The starting design was a 71-residue helical minibinder set against a chorismate mutase from Actinomycetes, lying mainly across the target's helices. All structures and binding outcomes described here were computed, and none was measured.

Target sequence: MAEPDASLPELVLRRLAISEQVAAAKFGAGRPVDDPVREQRELARVRTLAREVGLDPDLAAGFLADQIAASKQVQRRLFAHWTEHPGDRPAGGPDLSVLRAELDGLTVALLDRLAETGPEPLVPPETPDALNQDPLRTAYRTLGQRRS

Starting binder: SRKERAKRLLRLLRVFLREDFSEEEAKKIFEFFYKNNRPYEKDFFSFFGSLDSFYYFLKNGSDEDFDALFR

Structure prediction before any mutation:
């Protein structure tokens, strides 16, 4: 029987799905997509987390870097669209601080599921959402190159 | 197992909450974790009278006390 908890691919998709809300919050506040100080802190934290459960810290950091890169691909596309069509940006979404806490909680869940995978390369799940096809490939770059 | 996964999740969260987050950030992360892991509530919450006492335990509790939760 399948576990009721989210799988690694489901969590990756959940994290990626938050990217629109993150983009809307950043665009509305005039913030850039890139936040290299925060991104480096996230990578350092995930290395610490990986050591706690016996994961290779470089694997964990590479995996999270892939998640961040995938999210940025979505965010850049949305920024370009909203620059041309500002009325299409959703109003009333959560503040960036709330979204970041949500992303940080997902980091814990993602590392938990990653720790259960074997060493074999993984492929990204299929998605009907064209916005997410290329970002999902990016999100799996490190996982697709394991042991090879 | 469900119990082993619950322990691993809490161990990861305990380590994560002790990183360089502000108190406000750490509490938001904890609250999000709790809401998204409700199926493990009986495995976690039955030992604590409130979310605040659970949060405090994760932030400040000893390794020995943490391990005792899962005996």
């Amino acid at each position: 029987m399948a576990e009721p908890d989210a799988s690694l691919p489901e969590l990756v998709l959940r994290r990626l799905a938050i990217s629109e809300q993150v983009a809307a919050a950043k665009f509305g506040a005039g913030r850039p997509v890139d936040d290299p100080v925060r991104e480096q802190r996230e990578l350092a934290r995930v290395r610490t987390l990986a050591r706690e459960v016996g994961l290779d810290p470089d694997l964990a950091a590479g995996f999270l870097a892939d998640q961040i890169a995938a999210s940025k691909q979505v965010q850049r596309r949305l920024f370009a669209h909203w620059t041309e069509h500002p009325g299409d940006r959703p109003a009333g979404g959560p503040d960036l601080s709330v979204l970041r806490a949500e992303l940080d909680g997902l980091t814990v869940a993602l590392l938990d599921r990653l720790a259960e995978t074997g060493p074999e390369p993984l492929v990204p799940p299929e998605t009907p959402d064209a916005l997410n096809q290329d970002p999902l490939r990016t999100a799996y770059r490190t996982l697709g190159q394991r042991r090879s | 197992s469900r119990k082993e996964r619950a322990k691993r999740l809490l161990r990861l969260l305990r380590v994560f909450l002790r990183e360089d987050f502000s108190e406000e950030e750490a509490k938001k992360i904890f609250e999000f974790f709790y809401k998204n892991n409700r199926p493990y509530e009986k495995d976690f919450f039955s030992f604590f009278g409130s979310l605040d006492s659970f949060y405090y335990f994760l932030k400040n509790g000893s390794d020995e006390d943490f391990d005792a939760l899962f005996r």

The binder's first helix laid L12, V15 and F16 against a nonpolar patch around target L49, while its R5, R8 and R11 formed salt bridges with target acids. The following loop brought binder E19, D20 and F21 up to target R45. From the second helix, I29, F32 and F33 covered the target between A101 and V108, and from the third, Y40 reached target D5.

## Round 1: V15T

Per the model, V15T probably lowered affinity for the target. The valine, in the first helix, had packed against target L49 and E52, and with threonine no reliable pose emerged. The two side chains are similar in shape, so a likely cause was the polar hydroxyl placed beside a leucine. The starting design remained the running best.

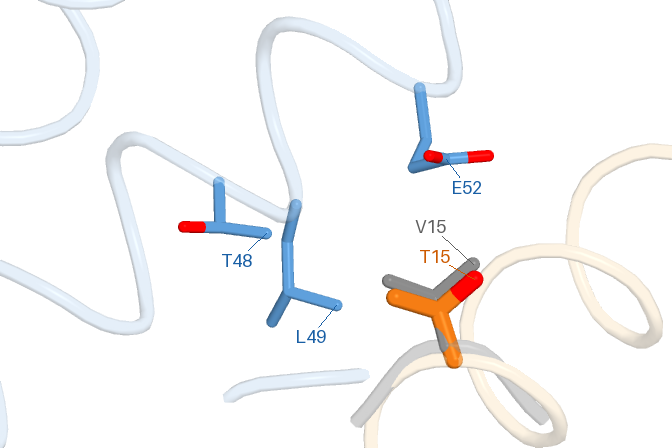
V15T near target T48, L49 and E52, with the old side chain in gray, the new one in orange and target residues in blue. Only one of the repeated predictions is pictured each time, with dashes for its possible hydrogen bonds; the discussion ignores those that don't recur across predictions.

## Round 2: V15M

Scoring V15M suggested poorer binding, and the swap was dropped. Methionine kept both of valine's partners, but the binder's loop lost its contacts from E19 to target T48 and from D20 to target R41. The longer chain may have displaced its neighbors, which would mean that this site needed a compact side chain as well as a nonpolar one.

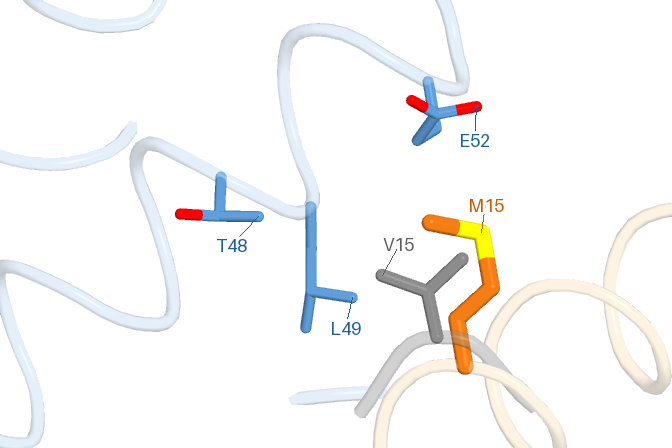
V15M with target T48, L49 and E52.

## Round 3: R8H

R8H was expected to weaken binding and was set aside. From the first helix, arginine had formed salt bridges with target D112 and E116 and lain against V53. Histidine, shorter and mostly uncharged, only grazed D112, and binder R11 also lost its hold on target E52. This acidic patch apparently called for both reach and positive charge.

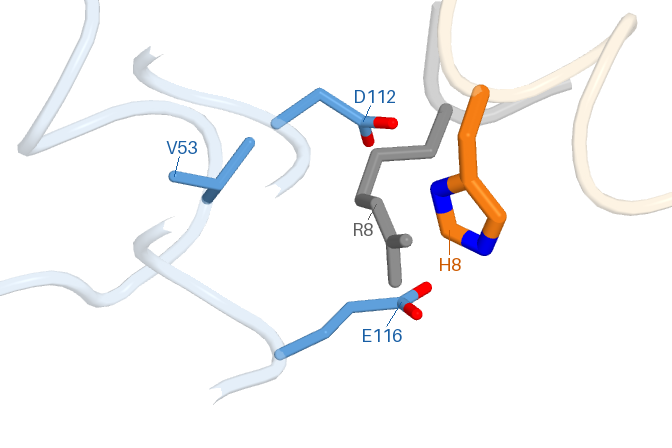
R8H with target V53, D112 and E116.

## Round 4: Y40L

With Y40L in the sequence, predicted affinity was about the same, so the running best stood. Leucine could not replace the tyrosine's hydrogen bond to target D5 and found no lasting partner. That bond, made to a loop near the target's N-terminus, seemed to contribute little.

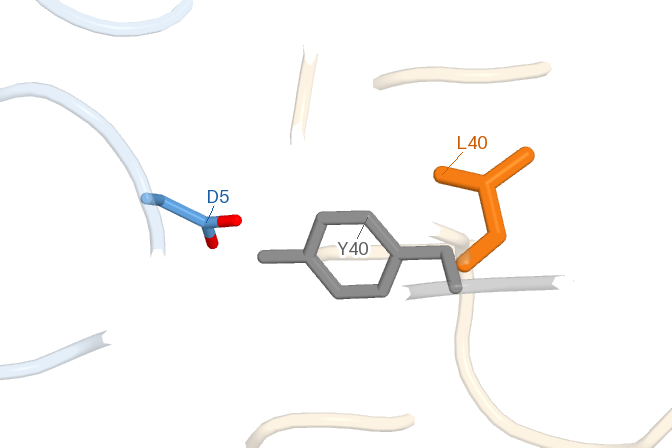
Y40L with target D5.

## Round 5: E19R

According to the model, E19R probably reduced affinity, and it was not kept. The loop glutamate had rested on target R45 and hydrogen-bonded to T48. Arginine lost T48 and put a positive charge next to R45, while binder D20 lost both its salt bridges. Repulsion between like charges plausibly unsettled the loop.

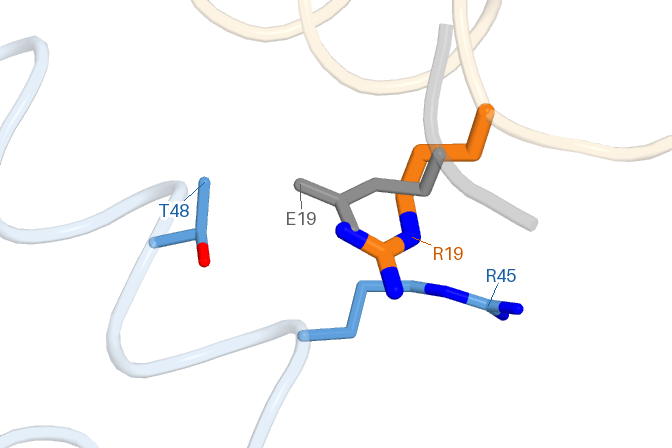
E19R with target R45 and T48.

## Round 6: I29Q

Scoring I29Q pointed to much poorer binding, and the swap was rejected. Isoleucine, in the second helix, had packed against target A101 and D104, whereas the glutamine variant could not be placed with confidence. A flexible amide was presumably a poor substitute for a branched hydrocarbon in this close fit.

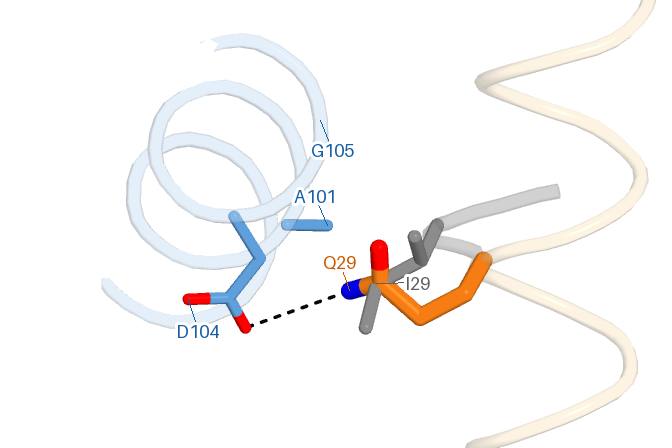
I29Q with target A101, D104 and G105.

## Round 7: F21I

F21I was expected to weaken binding and went no further. The loop phenylalanine had lain against target R45 and D104, but isoleucine held neither, and binder E19 came away from target T48. A flat ring can rest along an arginine side chain, and the shorter isoleucine probably could not reach.

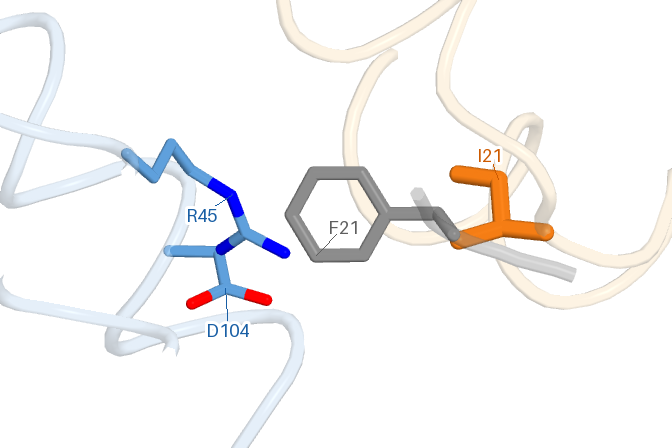
F21I with target R45 and D104.

## Round 8: F32Q

Once F32Q was in place, computed affinity was higher, and this design became the running best. In the second helix, phenylalanine had touched target E102 and G105; glutamine packed on A101 and E102 instead. A slimmer, polar side chain may have suited the neighboring acid better than a bulky ring. The predicted gain came despite the loss of the salt bridge from binder D20 to target R41.

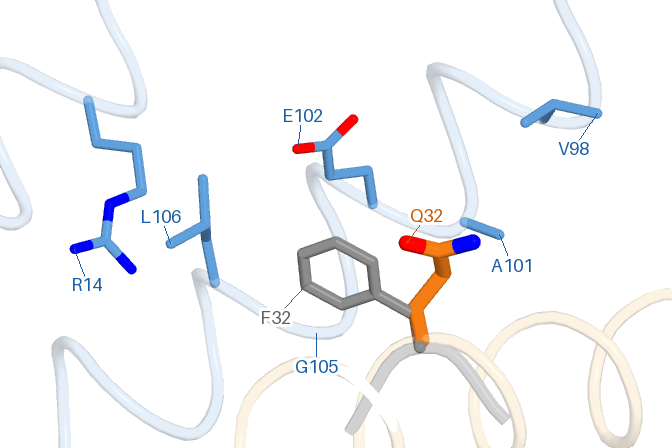
F32Q with target R14, V98, A101, E102, G105 and L106.

## Round 9: F21M

Per the model, F21M probably lowered affinity sharply, so F32Q alone was carried on. Like isoleucine, methionine made no stable contact with the target, and binder E19 again parted from target T48. Since methionine is long as well as nonpolar, the shape of the ring now looked more important than reach alone.

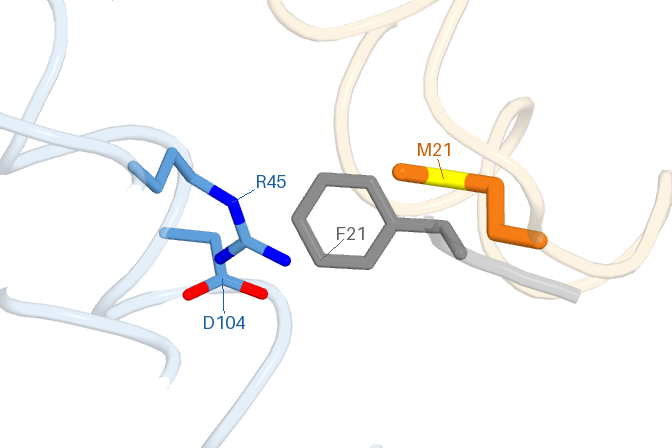
F21M with target R45 and D104.

## Round 10: D20N

Scoring D20N suggested far poorer binding, and the aspartate stayed. Its salt bridge with target R45 gave way to a hydrogen bond involving the backbone, and binder F21 lost touch with target D104. Asparagine is nearly the same size as aspartate, which implicated the missing negative charge.

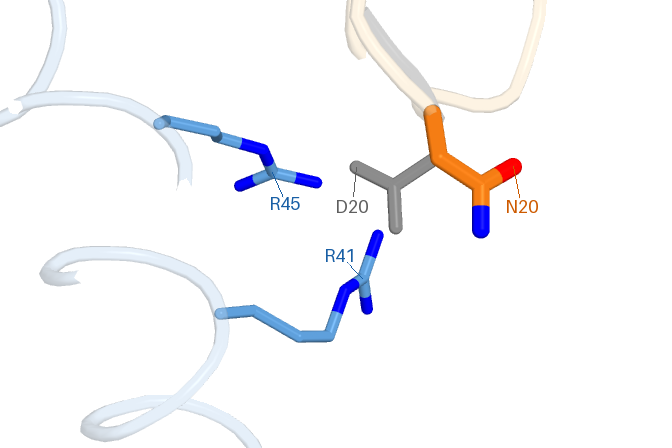
D20N with target R41 and R45.

## Round 11: Y40L

Y40L, now made on the F32Q design, was expected to improve binding and joined the running best. Leucine again gave up target D5 without finding another partner. Elsewhere, binder R2 formed a salt bridge with that aspartate, and binder K28 settled against target V98 and A101. The benefit was perhaps indirect, and the contrast with round 4 showed that a swap's effect can depend on the surrounding sequence.

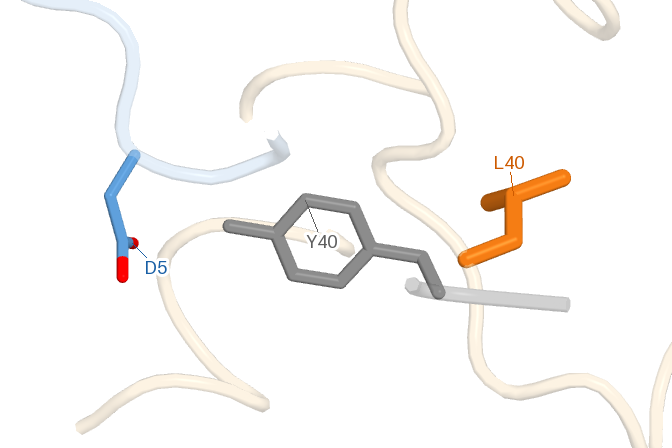
Y40L with target D5.

## Round 12: R38P

With R38P in the sequence, predicted affinity was much lower, and the swap was discarded. Arginine had only brushed target M1, A2 and P4, and proline only brushed E3, so the contacts did not explain the drop. Proline lacks a backbone NH and restricts the chain, and it may have distorted the binder's third helix.

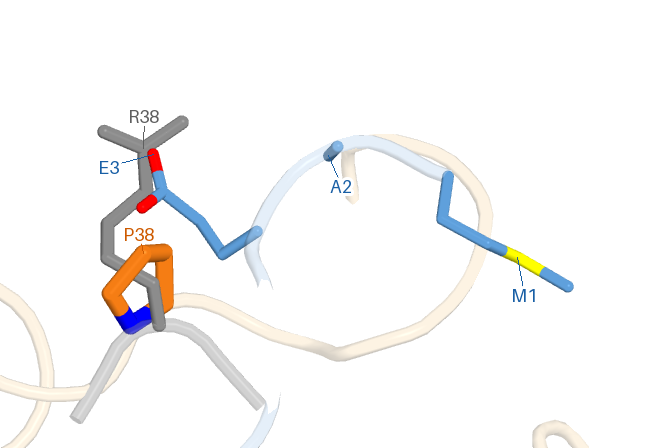
R38P with target M1, A2 and E3.

## Round 13: F33R

The model indicated that F33R probably cut affinity severely, leaving the running best unchanged. The second-helix phenylalanine had covered target G105 and V108, and the arginine variant yielded no dependable pose. Glycine leaves room for a ring beside the valine, and burying a charge on that nonpolar surface would likely be costly.

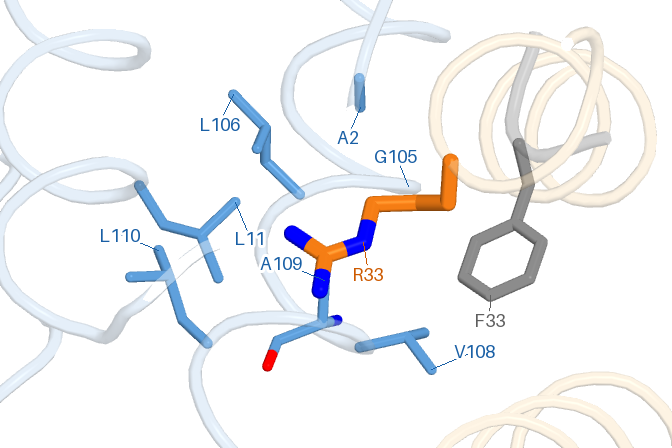
F33R, laid onto the earlier design's pose, with target A2, L11, G105, L106, V108, A109 and L110.

## Round 14: F16I

Scoring F16I suggested essentially unchanged binding, and it was not adopted. Isoleucine lost the phenylalanine's contact with target R45 but retained L49, D104 and V108. At this first-helix position, nonpolar bulk seemed sufficient without an aromatic ring.

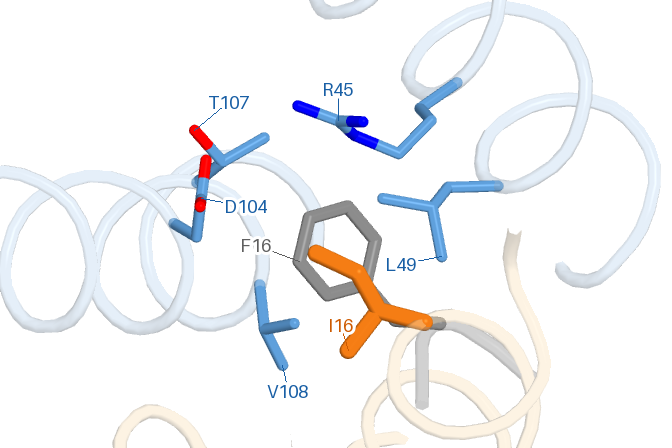
F16I with target R45, L49, D104, T107 and V108.

## Round 15: D20N

D20N, this time on the F32Q/Y40L design, was expected to weaken binding greatly and was again rejected. As before, a backbone hydrogen bond replaced the salt bridge to target R45, and binder F21 left target D104. The same result in a second background strengthened the case for an acid here.

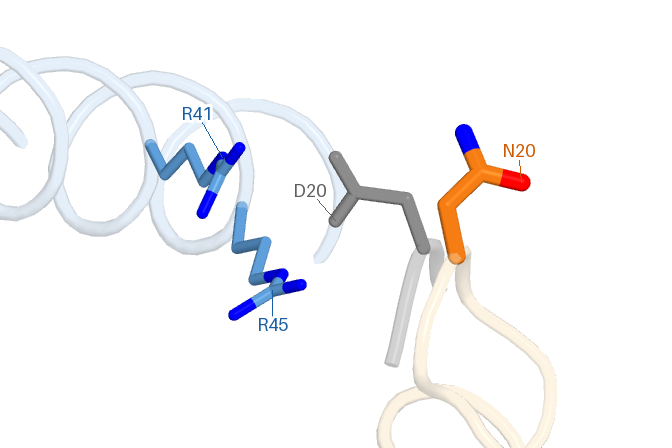
D20N with target R41 and R45.

## Round 16: N36Q

Once N36Q was introduced, computed affinity stayed about level, so the running best kept asparagine. That second-helix residue had hardly met the target, whereas glutamine packed on target G105 and L106 and made hydrogen bonds to the backbone of A2 and E102. Binder F21 and K28 lost contacts at the same time, possibly canceling any benefit.

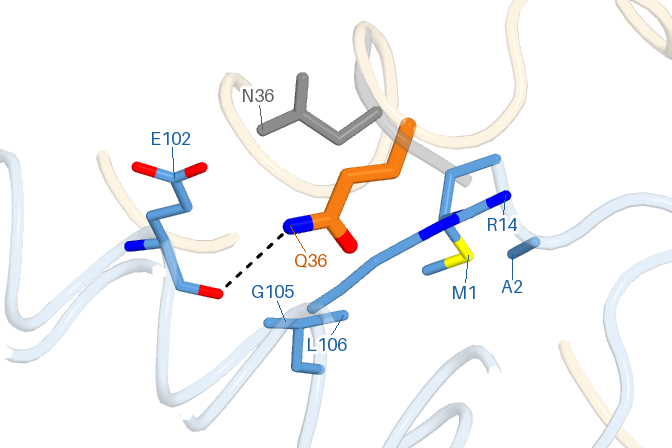
N36Q with target M1, A2, R14, E102, G105 and L106.

## Round 17: I29L

Per the model, I29L probably caused a steep fall in affinity, and isoleucine was retained. As with glutamine, no trustworthy pose was found. Leucine matches isoleucine in size and nonpolar character but branches farther from the backbone. The fit against target A101 and D104 therefore seemed to depend on shape, and polarity alone could not account for both results.

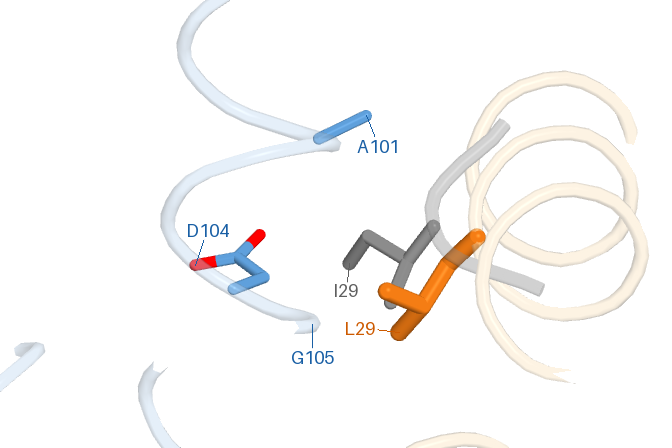
I29L with target A101, D104 and G105.

## Round 18: E19M

Scoring E19M suggested better binding, and F32Q/Y40L/E19M became the running best. Methionine gave up the hydrogen bond to target T48 but still packed on R45 and T48 and now reached L49. Binder D20 also gained a backbone hydrogen bond with target R45. Read alongside E19R, this implied that position 19 needed no negative charge and could profit from extending the nonpolar patch, provided it brought no positive charge to R45.

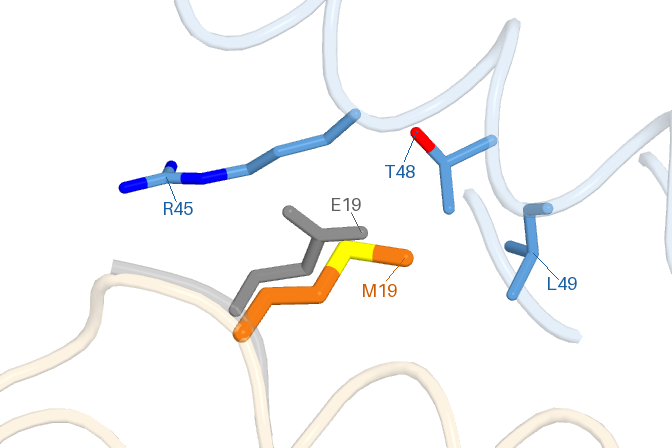
E19M with target R45, T48 and L49.

## Round 19: L9A

L9A was expected to leave binding much as it was and was not taken up. The first-helix leucine had packed on target V108 and D112, which alanine scarcely reached. Binder R8 and R11 gained polar contacts with target D112 and E52, respectively, so either these compensated or the leucine had contributed little.

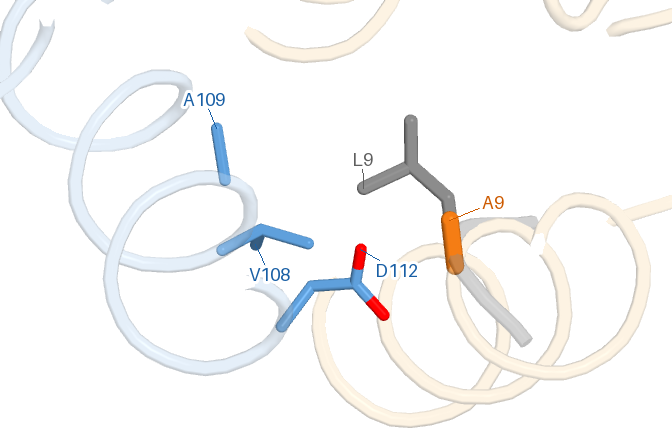
L9A with target V108, A109 and D112.

## The resulting design

The best design overall carried E19M/F32Q/Y40L. It was predicted to bind far better than the starting design, with a confidently modelled interface.

Final binder: SRKERAKRLLRLLRVFLRMDFSEEEAKKIFEQFYKNNRPLEKDFFSFFGSLDSFYYFLKNGSDEDFDALFR

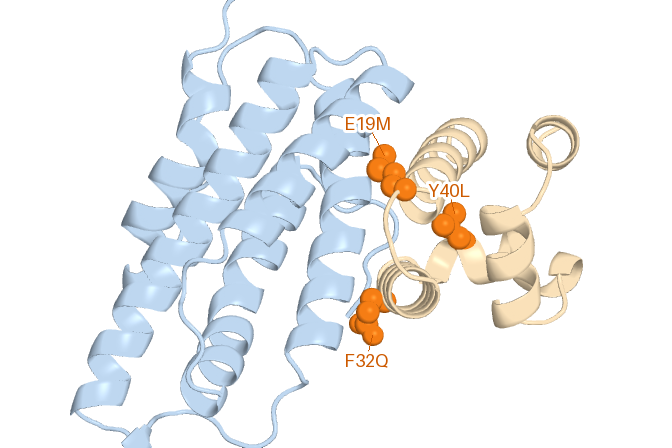
The whole final complex, with the target in pale blue, the binder in pale orange and the side chains that differ from the start as orange spheres.

## What the target wants

The predictions favored a closely fitted nonpolar center flanked by complementary charges. On the binder, the center meant a compact valine at 15 against target L49, isoleucine specifically at 29 against target A101 and D104, and phenylalanine at 33 over target G105 and V108. Position 16 accepted either phenylalanine or isoleucine, and position 9 tolerated alanine.

On one flank, target D112 and E116 were best met by a long, positive side chain at binder position 8. On the other, target R45 was best served by an acid at 20, an aromatic ring at 21 and methionine at 19. Glutamine was preferred to phenylalanine at 32, and leucine at 40 helped only once that glutamine was present.

The models argued against polar or charged groups at binder positions 15, 29 and 33, a positive charge beside target R45, and proline at binder position 38. They also cautioned against trusting a swap because it looks conservative, since I29L and D20N were among the largest predicted losses.